The target, a bacterial EthD family reductase: MIKVSVLYPKGENITFDTDYYCNKHIPLAKARFGSTCKKVEVEAGIGEEAPYIAVGNLYFESVEAFQFAFAQHEAELMGDVVNYTNATPVVQMSKVLIS

The starting antibody Fv: VH: EVHLLESGGNLVQPGGSLRLSCAASGFPIGLFLISWVRQAPGKGLEWVSGVDGFTGEKDYADAVKGRFTITRDNSKNTLYLQMNSLRAEDTAIYYCAKSKASGGSYYMDSWGQGTLVTVSS VL: DIQMTQSPSSLSASVGDRVTITCQASQDIDDNLAWYQQKPGKAPELRIYDASSLHTGVPSRFSGSGSGTDFTFTISSLQPEDIATYYCQQDDKLPPTFGPGTKVDIK

Predicted complex (target, then binder):
């Protein structure tokens, strides 16, 4: 089990539409990834000094499963980012050690 | 919007070193193949080096193997090219370029403006 | 490495003319060929990928064809803004390699 964390950095003039992300973008991603994506969490940063305004966590069986699914839907998913934020996401893939 | 901005180009003597940077925005570099491509004055395009987004595998053109090192810092969304033992034939504009996330496709759908490296005594 | 050639090295044509550029690979690359436009003083821009697919936002007057080793890039009606050097590139194997370019001018 691996976790793909999509981190949206806080910054000057950075905005993030949480309602669109939760109600439009994440449902789009789940529909495209289907059963390949096992779980989704969405988090909002707490406080002005939080380094990330938001975090999306998506879970997959392996990096290869994520790579294959993302490559097929990359254009649509990346093209939708402008509809909810002007932040540049940072992505970290992690092996889940405790759950 | 995808944007790539190269920096660090300069005039340097043969045998010298430079480090180029490519600041990326609008996409996470950790998911995409990112490359350096150079163009000597009045000449064509030559691929120099690249790093695969998913595997992190690094590749180099034969002309630069052992002299150039590509690295990236995913937390800063930045790609680097360390150029050592520079030669006159390394004189070129160096472009940073983004390919698709798939590791099997090496065409470049977005390019930076380039940064000029001049190697001259 | 896969070597790429282009013909012609340069051409001049009138506005509205059909322009054709050819590209040859030293070995079979299937349809793994891209075409770039580079205007003077600017970075290259992708026009065609997978031999015949238009990149997003590229005008329909641009087209590409071919497979294997022989490829063609066509501008159906040349416009003043199409003055540039055009490069083909194989993306089948590392290192990706470029053709020497074709300079297109207006008469």
């Amino acid at each position: 089990m691996i976790k793909v964390s999509v981190l949206y950095p806080k910054g000057e003039n950075i905005t993030f539409d949480t309602d669109y992300y939760c109600n439009k973008h994440i449902p789009l991603a789940k529909a495209r990834f289907g059963s390949t994506c096992k779980k989704v969490e969405v988090e909002a940063g707490i406080g002005e000094e939080a380094p990330y305004i938001a975090v999306g966590n998506l879970y997959f069986e392996s990096v290869e499963a994520f790579q294959f699914a993302f490559a097929q839907h990359e254009a649509e998913l990346m093209g939708d980012v402008v509809n909810y934020t002007n932040a540049t996401p940072v992505v970290q893939m992690s092996k889940v050690l405790i759950s | 919007e995808v944007h790539l901005l190269e920096s660090g180009g300069n005039l340097v003597q043969p045998g010298g070193s430079l480090r180029l940077s490519c600041a990326a925005s609008g996409f996470p570099i950790g998911l995409f193949l990112i490359s350096w491509v150079r163009q000597a004055p009045g000449k064509g395009l030559e691929w120099v080096s690249g790093v695969d987004g998913f595997t992190g595998e690094k590749d180099y053109a034969d002309a630069v193997k052992g002299r150039f090192t590509i690295t990236r810092d995913n937390s800063k969304n930045t790609l680097y090219l360390q150029m050592n033992s520079l030669r006159a034939e390394d004189t070129a504009i160096y472009y940073c370029a983004k390919s698709k996330a798939s590791g099997g496709s090496y065409y470049m759908d977005s390019w930076g403006q380039g940064t000029l490296v001049t190697v001259s005594s | 490495d896969i070597q790429m050639t282009q013909s012609p090295s340069s051409l001049s044509a009138s506005v509205g003319d059909r322009v054709t550029i050819t590209c040859q690979a030293s070995q079979d690359i299937d349809d793994n060929l891209a075409w770039y436009q580079q205007k003077p003083g600017k970075a290259p821009e992708l026009r065609i990928y997978d031999a015949s697919s238009l990149h997003t936002g590229v005008p329909s007057r641009f087209s590409g064809s071919g497979s294997g080793t022989d490829f063609t890039f066509t501008i159906s009606s040349l416009q003043p803004e199409d003055i540039a050097t055009y490069y083909c590139q194989q993306d089948d194997k590392l290192p990706p390699t470029f053709g020497p370019g074709t300079k297109v001018d207006i008469k």

The site is largely hydrophobic, with Phe66, Phe70 and Met78 in helices, Val91 and Met93 on a strand, and polar Gln67 and Glu74 nearby. Antibody residues carry H: or L: for heavy or light chain and are numbered sequentially along each; target residues have no prefix. All structures and effects of edits come from computational prediction, not measurement. Each round edits the template, the best design so far.

## Round 1

H:Phe54, in CDR-H2, rests against Phe66, Gln67 and Met93, while H:Gly103, in CDR-H3, makes no lasting contact. What happens with methionine in place of H:Phe54 and proline in place of H:Gly103?

The pair is predicted to boost binding and enters the template. Methionine keeps those contacts and adds Phe70, perhaps through its flexibility, while proline grazes Ala71. Either edit could be responsible.

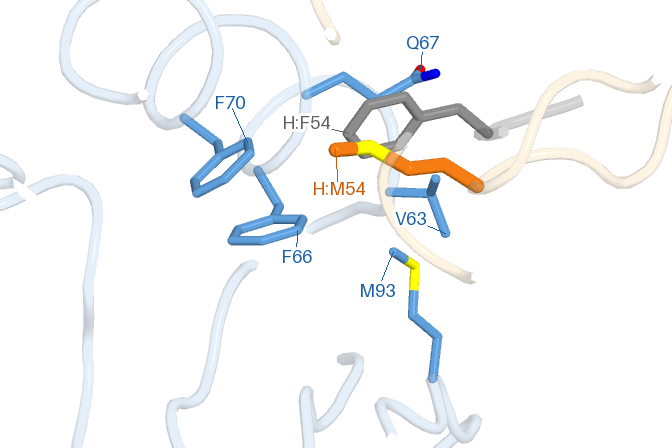
Methionine (orange) in place of H:Phe54 (gray), with target residues Phe66, Gln67, Phe70 and Met93 (blue). Throughout, dashed lines are the polar contacts of just the one model drawn; the description keeps to bonds found in a majority of the models.

## Round 2

In CDR-H1, the H:Gly26 backbone hydrogen-bonds to Thr88; in CDR-H3, H:Ser102 brushes Ala71 and Glu74. What about asparagine in place of H:Gly26 and arginine in place of H:Ser102?

Predicted binding is essentially unchanged, so the template stands. The backbone bond, which needs no side chain, persists, and arginine lies against Ala71 without evident benefit.

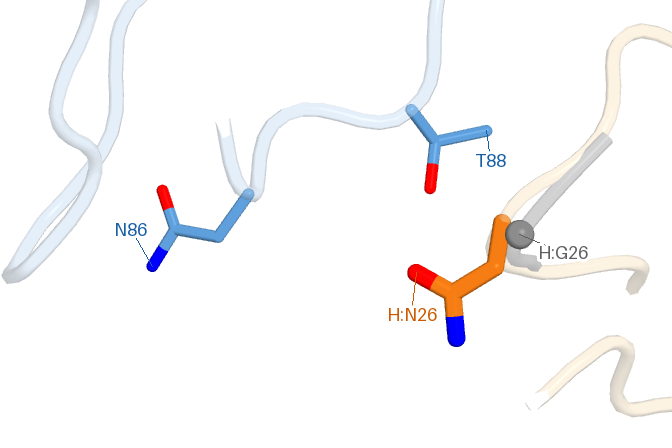
Asparagine in place of H:Gly26, with Asn86 and Thr88.

## Round 3

H:Phe32, in CDR-H1, now contacts Phe70, Glu74 and Met78, and H:Ser102 still brushes Ala71 and Glu74. How do tyrosine in place of H:Phe32 and tryptophan in place of H:Ser102 fare?

Together they are predicted to boost binding, and both are kept. Tyrosine hydrogen-bonds to Glu74, and tryptophan covers Phe70, Ala71 and Glu74. The added hydroxyl and broad ring plausibly outweigh H:Ala101 losing its Phe70 contact and backbone bond to Glu74.

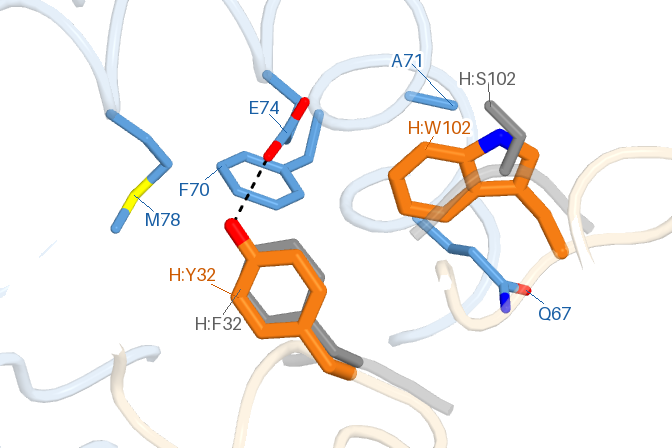
Tyrosine in place of H:Phe32 and tryptophan in place of H:Ser102, with Phe70, Ala71 and Glu74.

## Round 4

H:Gly30 skims Val91 and Met93, and H:Tyr32 bonds to Glu74. What follows from leucine in place of H:Gly30 and tryptophan in place of H:Tyr32?

This combination is predicted to diminish binding sharply and is dropped. Leucine settles on Val91 and Met93; tryptophan bonds to Glu74 and reaches Phe70 and Met78. However, H:Pro28 loses Met78, and H:Met54 and H:Trp102 lose Phe70, suggesting that the extra bulk displaces neighbors.

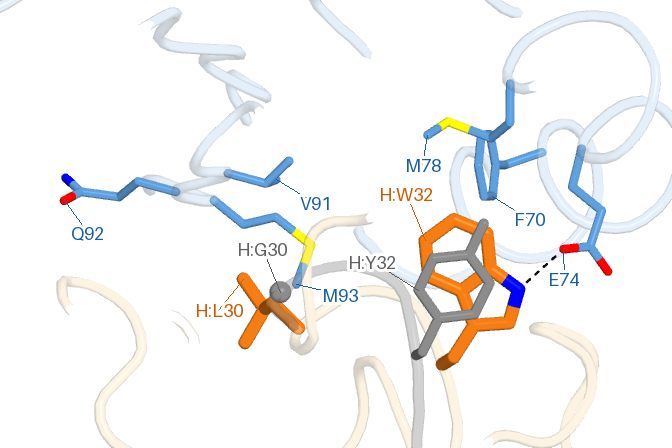
Leucine in place of H:Gly30 and tryptophan in place of H:Tyr32, with Phe70, Glu74, Val91 and Met93.

## Round 5

H:Thr55, in CDR-H2, only grazes Val63. What does glycine in place of H:Thr55 do?

It is predicted to diminish binding greatly, so threonine stays. Glycine makes no stable contact, H:Met54 loses Phe66 and Phe70, and H:Trp102 loses Phe70. A more flexible backbone may unsettle the loop.

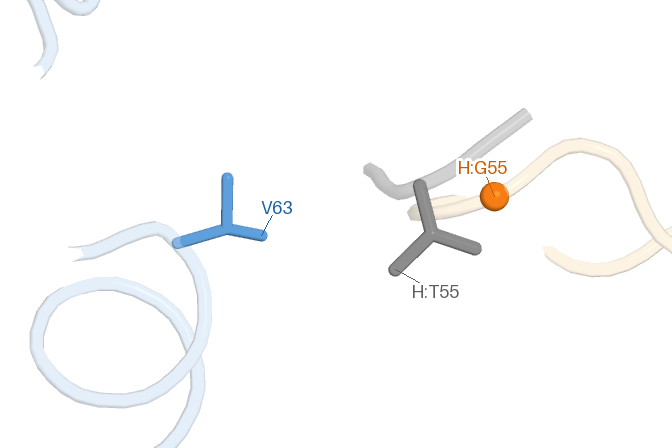
Glycine in place of H:Thr55, with Val63.

## Round 6

H:Met54 touches Phe66, Gln67, Phe70 and Met93. How does isoleucine in place of H:Met54 compare?

Isoleucine is predicted to boost binding and joins the template. It gives up Phe70, but H:Leu31 gains Met78 and H:Asp52 hydrogen-bonds to Gln67. Its stiffer, beta-branched side chain may seat the surrounding loops better.

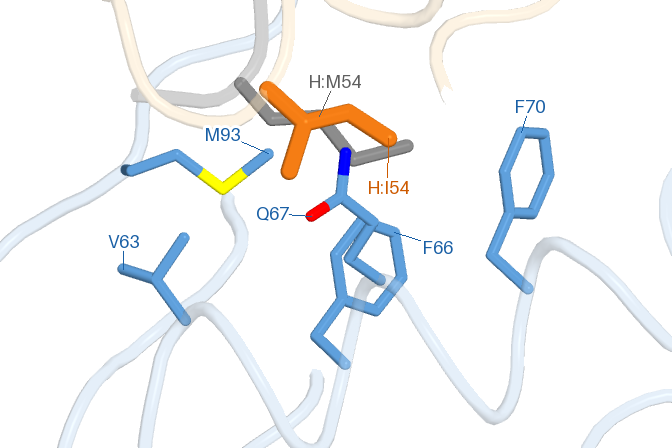
Isoleucine in place of H:Met54, with Phe66, Gln67, Phe70 and Met93.

## Round 7

H:Phe27, in CDR-H1, scarcely reaches Thr88, while H:Asp52 bonds to Gln67. What comes of arginine in place of H:Phe27 and methionine in place of H:Asp52?

Predicted to diminish binding steeply, the pair is discarded. Arginine meets Met78 and forms a salt bridge with Glu74, but methionine loses touch with the target. Hydrogen bonds from H:Ala101 to Gln67 and framework H:Asn74 to Val91 also vanish, losses the salt bridge apparently cannot repay.

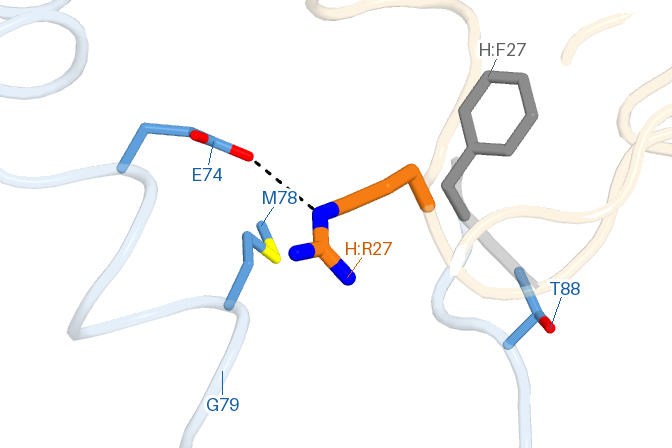
Arginine in place of H:Phe27, with Glu74, Met78 and Thr88.

## Round 8

H:Phe27 grazes Thr88, and H:Trp102 covers Phe70, Ala71 and Glu74. What about tyrosine in place of H:Phe27 and arginine in place of H:Trp102?

These edits are predicted to diminish binding strongly; neither is kept. Tyrosine still grazes Thr88, arginine holds only Ala71, and H:Ala101 loses its Gln67 bond. Reduced aromatic coverage may matter, though tyrosine could also contribute.

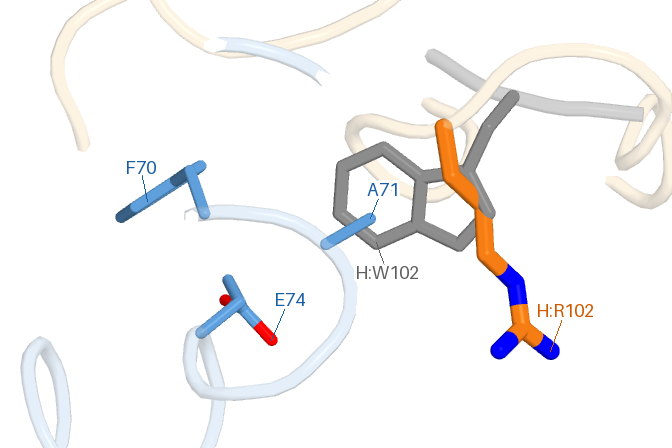
Arginine in place of H:Trp102, with Phe70, Ala71 and Glu74.

## Round 9

H:Ile54 sits against Phe66, Gln67 and Met93. How does leucine in place of H:Ile54 fare?

Leucine is predicted to diminish binding severely, and isoleucine remains. The Met93 contact disappears, as do the hydrogen bonds from H:Asp52 and H:Asn74. Since these residues are isomers, the position of the branch probably matters.

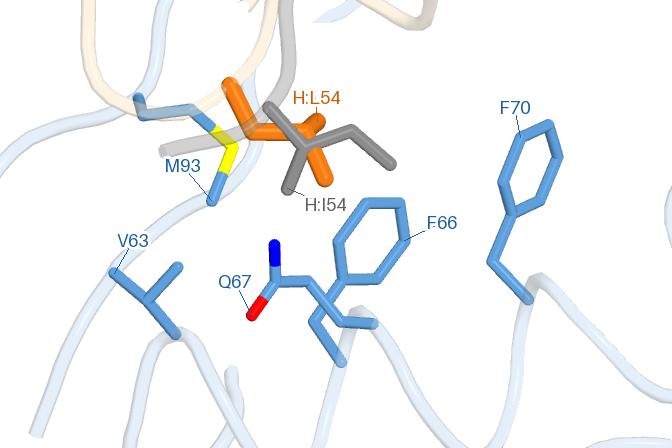
Leucine in place of H:Ile54, with Phe66, Gln67 and Met93.

## Round 10

H:Leu31 nestles among Phe66, Phe70, Met78 and Val91; H:Trp102 spans Phe70, Ala71 and Glu74. What happens with phenylalanine in place of H:Leu31 and tyrosine in place of H:Trp102?

Predicted binding holds about level, leaving the template unchanged. Phenylalanine adds Val4 and Met93, while tyrosine trades Phe70 and Glu74 for Phe68. The effects may cancel, or both may be small.

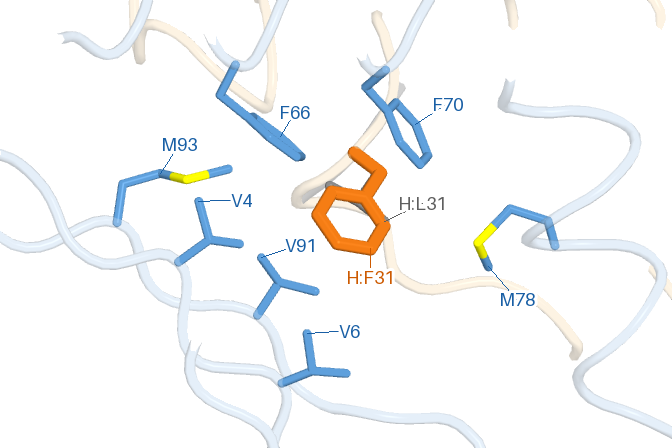
Phenylalanine in place of H:Leu31, with Val4, Phe66, Phe70 and Met93.

## Round 11

H:Gly26 bonds to Thr88, and H:Tyr32 to Glu74. What results from tyrosine in place of H:Gly26 and phenylalanine in place of H:Tyr32?

The two are predicted to diminish binding greatly and are set aside. The Thr88 bond survives, but phenylalanine, now against Phe70, cannot hydrogen-bond to Glu74. H:Ala101 regains its Glu74 bond, seemingly too little when H:Asp52 and H:Asn74 also lose their bonds.

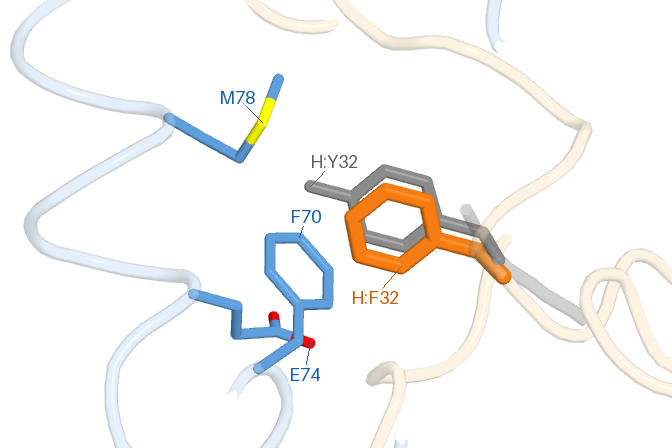
Phenylalanine in place of H:Tyr32, with Phe70, Glu74 and Met78.

## Round 12

H:Phe27 makes only glancing contact with Thr88. What does asparagine in place of H:Phe27 do?

On its own, this edit is predicted to diminish binding sharply, and it is rejected. Asparagine brushes Glu74 and Thr88, H:Asn74 loses its bond, and H:Trp102 leaves Phe70 and Glu74. The phenyl ring may support the shape of CDR-H1 from within.

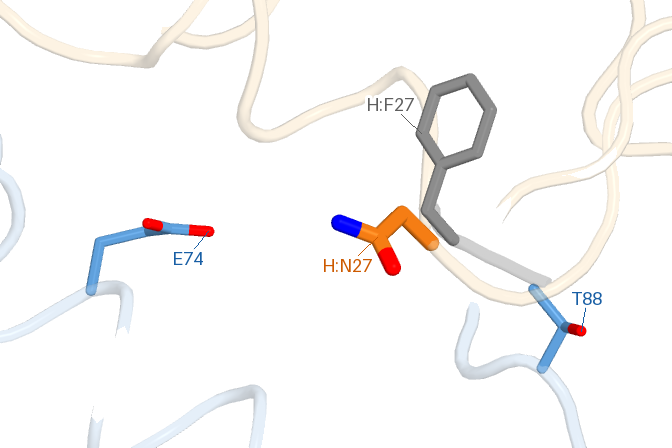
Asparagine in place of H:Phe27, with Glu74 and Thr88.

## Round 13

H:Phe27 skims Thr88, while H:Leu31 contacts Phe66, Phe70, Met78 and Val91. What about serine in place of H:Phe27 and phenylalanine in place of H:Leu31?

The template stays, because the pair is predicted to diminish binding heavily. Serine still skims Thr88 and phenylalanine again adds Val4 and Met93, but H:Trp102 slips off Phe70 and Glu74. The resemblance to round 12 makes serine the likelier cause.

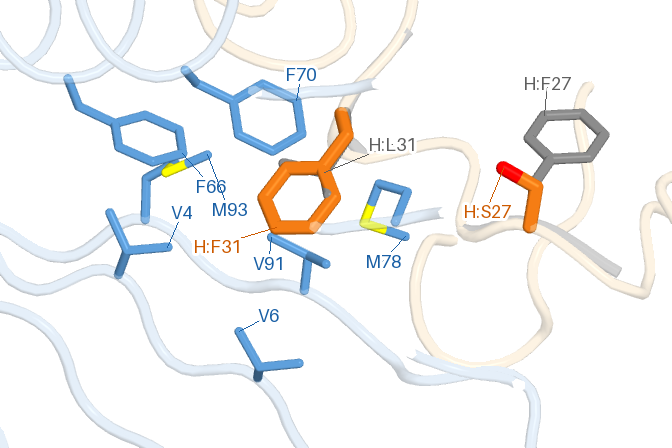
Serine in place of H:Phe27 and phenylalanine in place of H:Leu31, with Val4, Phe70, Val91 and Met93.

## Round 14

H:Tyr32 lies against Glu74 and hydrogen-bonds to it. How does phenylalanine in place of H:Tyr32 fare alone?

Removing the hydroxyl is predicted to diminish binding strongly, so tyrosine is retained. Phenylalanine contacts Phe70, Glu74 and Met78 without the hydrogen bond, and H:Asn74 and H:Ala101 lose their bonds too. The hydroxyl likely helps align the wider interface.

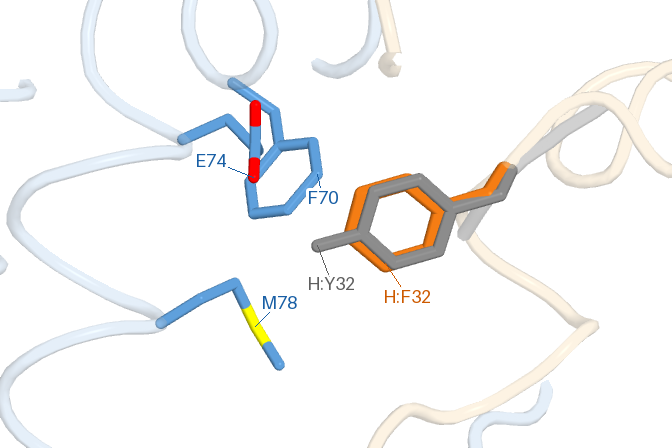
Phenylalanine in place of H:Tyr32, with Phe70, Glu74 and Met78.

## Round 15

H:Phe27 lightly touches Thr88, as H:Thr55 does Val63 and Gln67. What follows from tyrosine in place of H:Phe27 and arginine in place of H:Thr55?

Jointly they are predicted to diminish binding steeply, and both are dropped. Tyrosine brushes Met78 and Thr88, and arginine forms a salt bridge with Glu64, yet H:Asp52 and H:Asn74 lose their hydrogen bonds. Either edit may shift the loops.

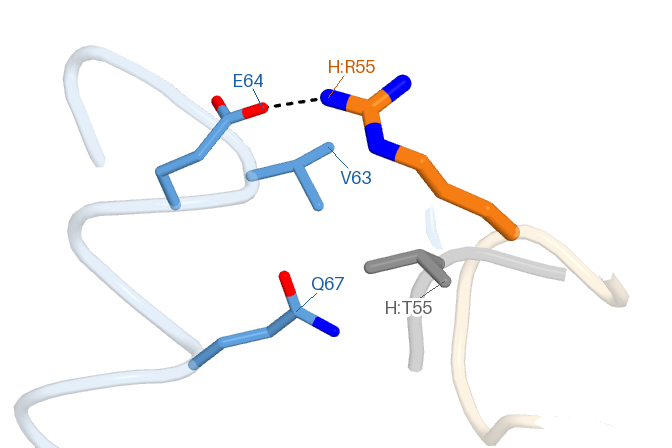
Arginine in place of H:Thr55, with Val63, Glu64 and Gln67.

## What the target wants

The best design is the template from round 6: VH: EVHLLESGGNLVQPGGSLRLSCAASGFPIGLYLISWVRQAPGKGLEWVSGVDGITGEKDYADAVKGRFTITRDNSKNTLYLQMNSLRAEDTAIYYCAKSKAWPGSYYMDSWGQGTLVTVSS VL: DIQMTQSPSSLSASVGDRVTITCQASQDIDDNLAWYQQKPGKAPELRIYDASSLHTGVPSRFSGSGSGTDFTFTISSLQPEDIATYYCQQDDKLPPTFGPGTKVDIK

Together, its H:Tyr32, H:Ile54, H:Trp102 and H:Pro103 are predicted to boost binding greatly over the start, and its interface is modelled with confidence.

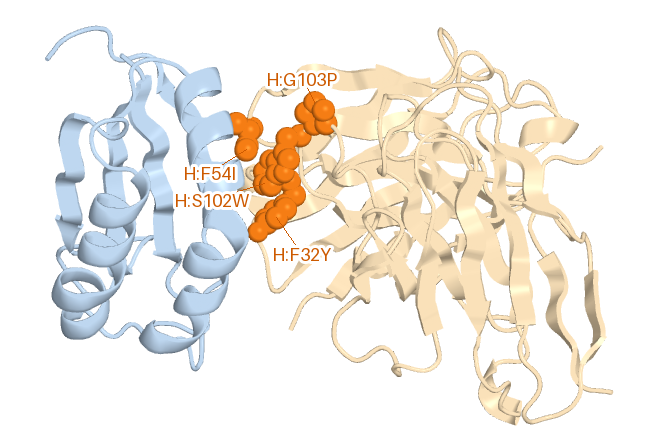
The final complex, with the target pale blue, the binder pale orange and changed side chains as orange spheres.

The predictions favor a hydrophobic core supplied by the heavy chain: H:Pro28 against Met78, Pro89 and Val91; leucine, or possibly phenylalanine, at H:31 against Phe66 and Phe70; and beta-branched isoleucine at H:54 reaching Met93. An aromatic at H:102 appears to suit the surface around Ala71, though it was never tested alone.

Around that core, they favor hydrogen bonds: the H:Tyr32 hydroxyl to Glu74, H:Asp52 and the H:Ala101 backbone to Gln67, the H:Gly26 backbone to Thr88, and H:Asn74 to the Val91 backbone.

They disfavor replacing H:Phe27 or H:Thr55, little as these touch the target, along with leucine at H:54 and added bulk at H:30 and H:32 together. Designs that gained a salt bridge while losing established hydrogen bonds are predicted to bind much more weakly.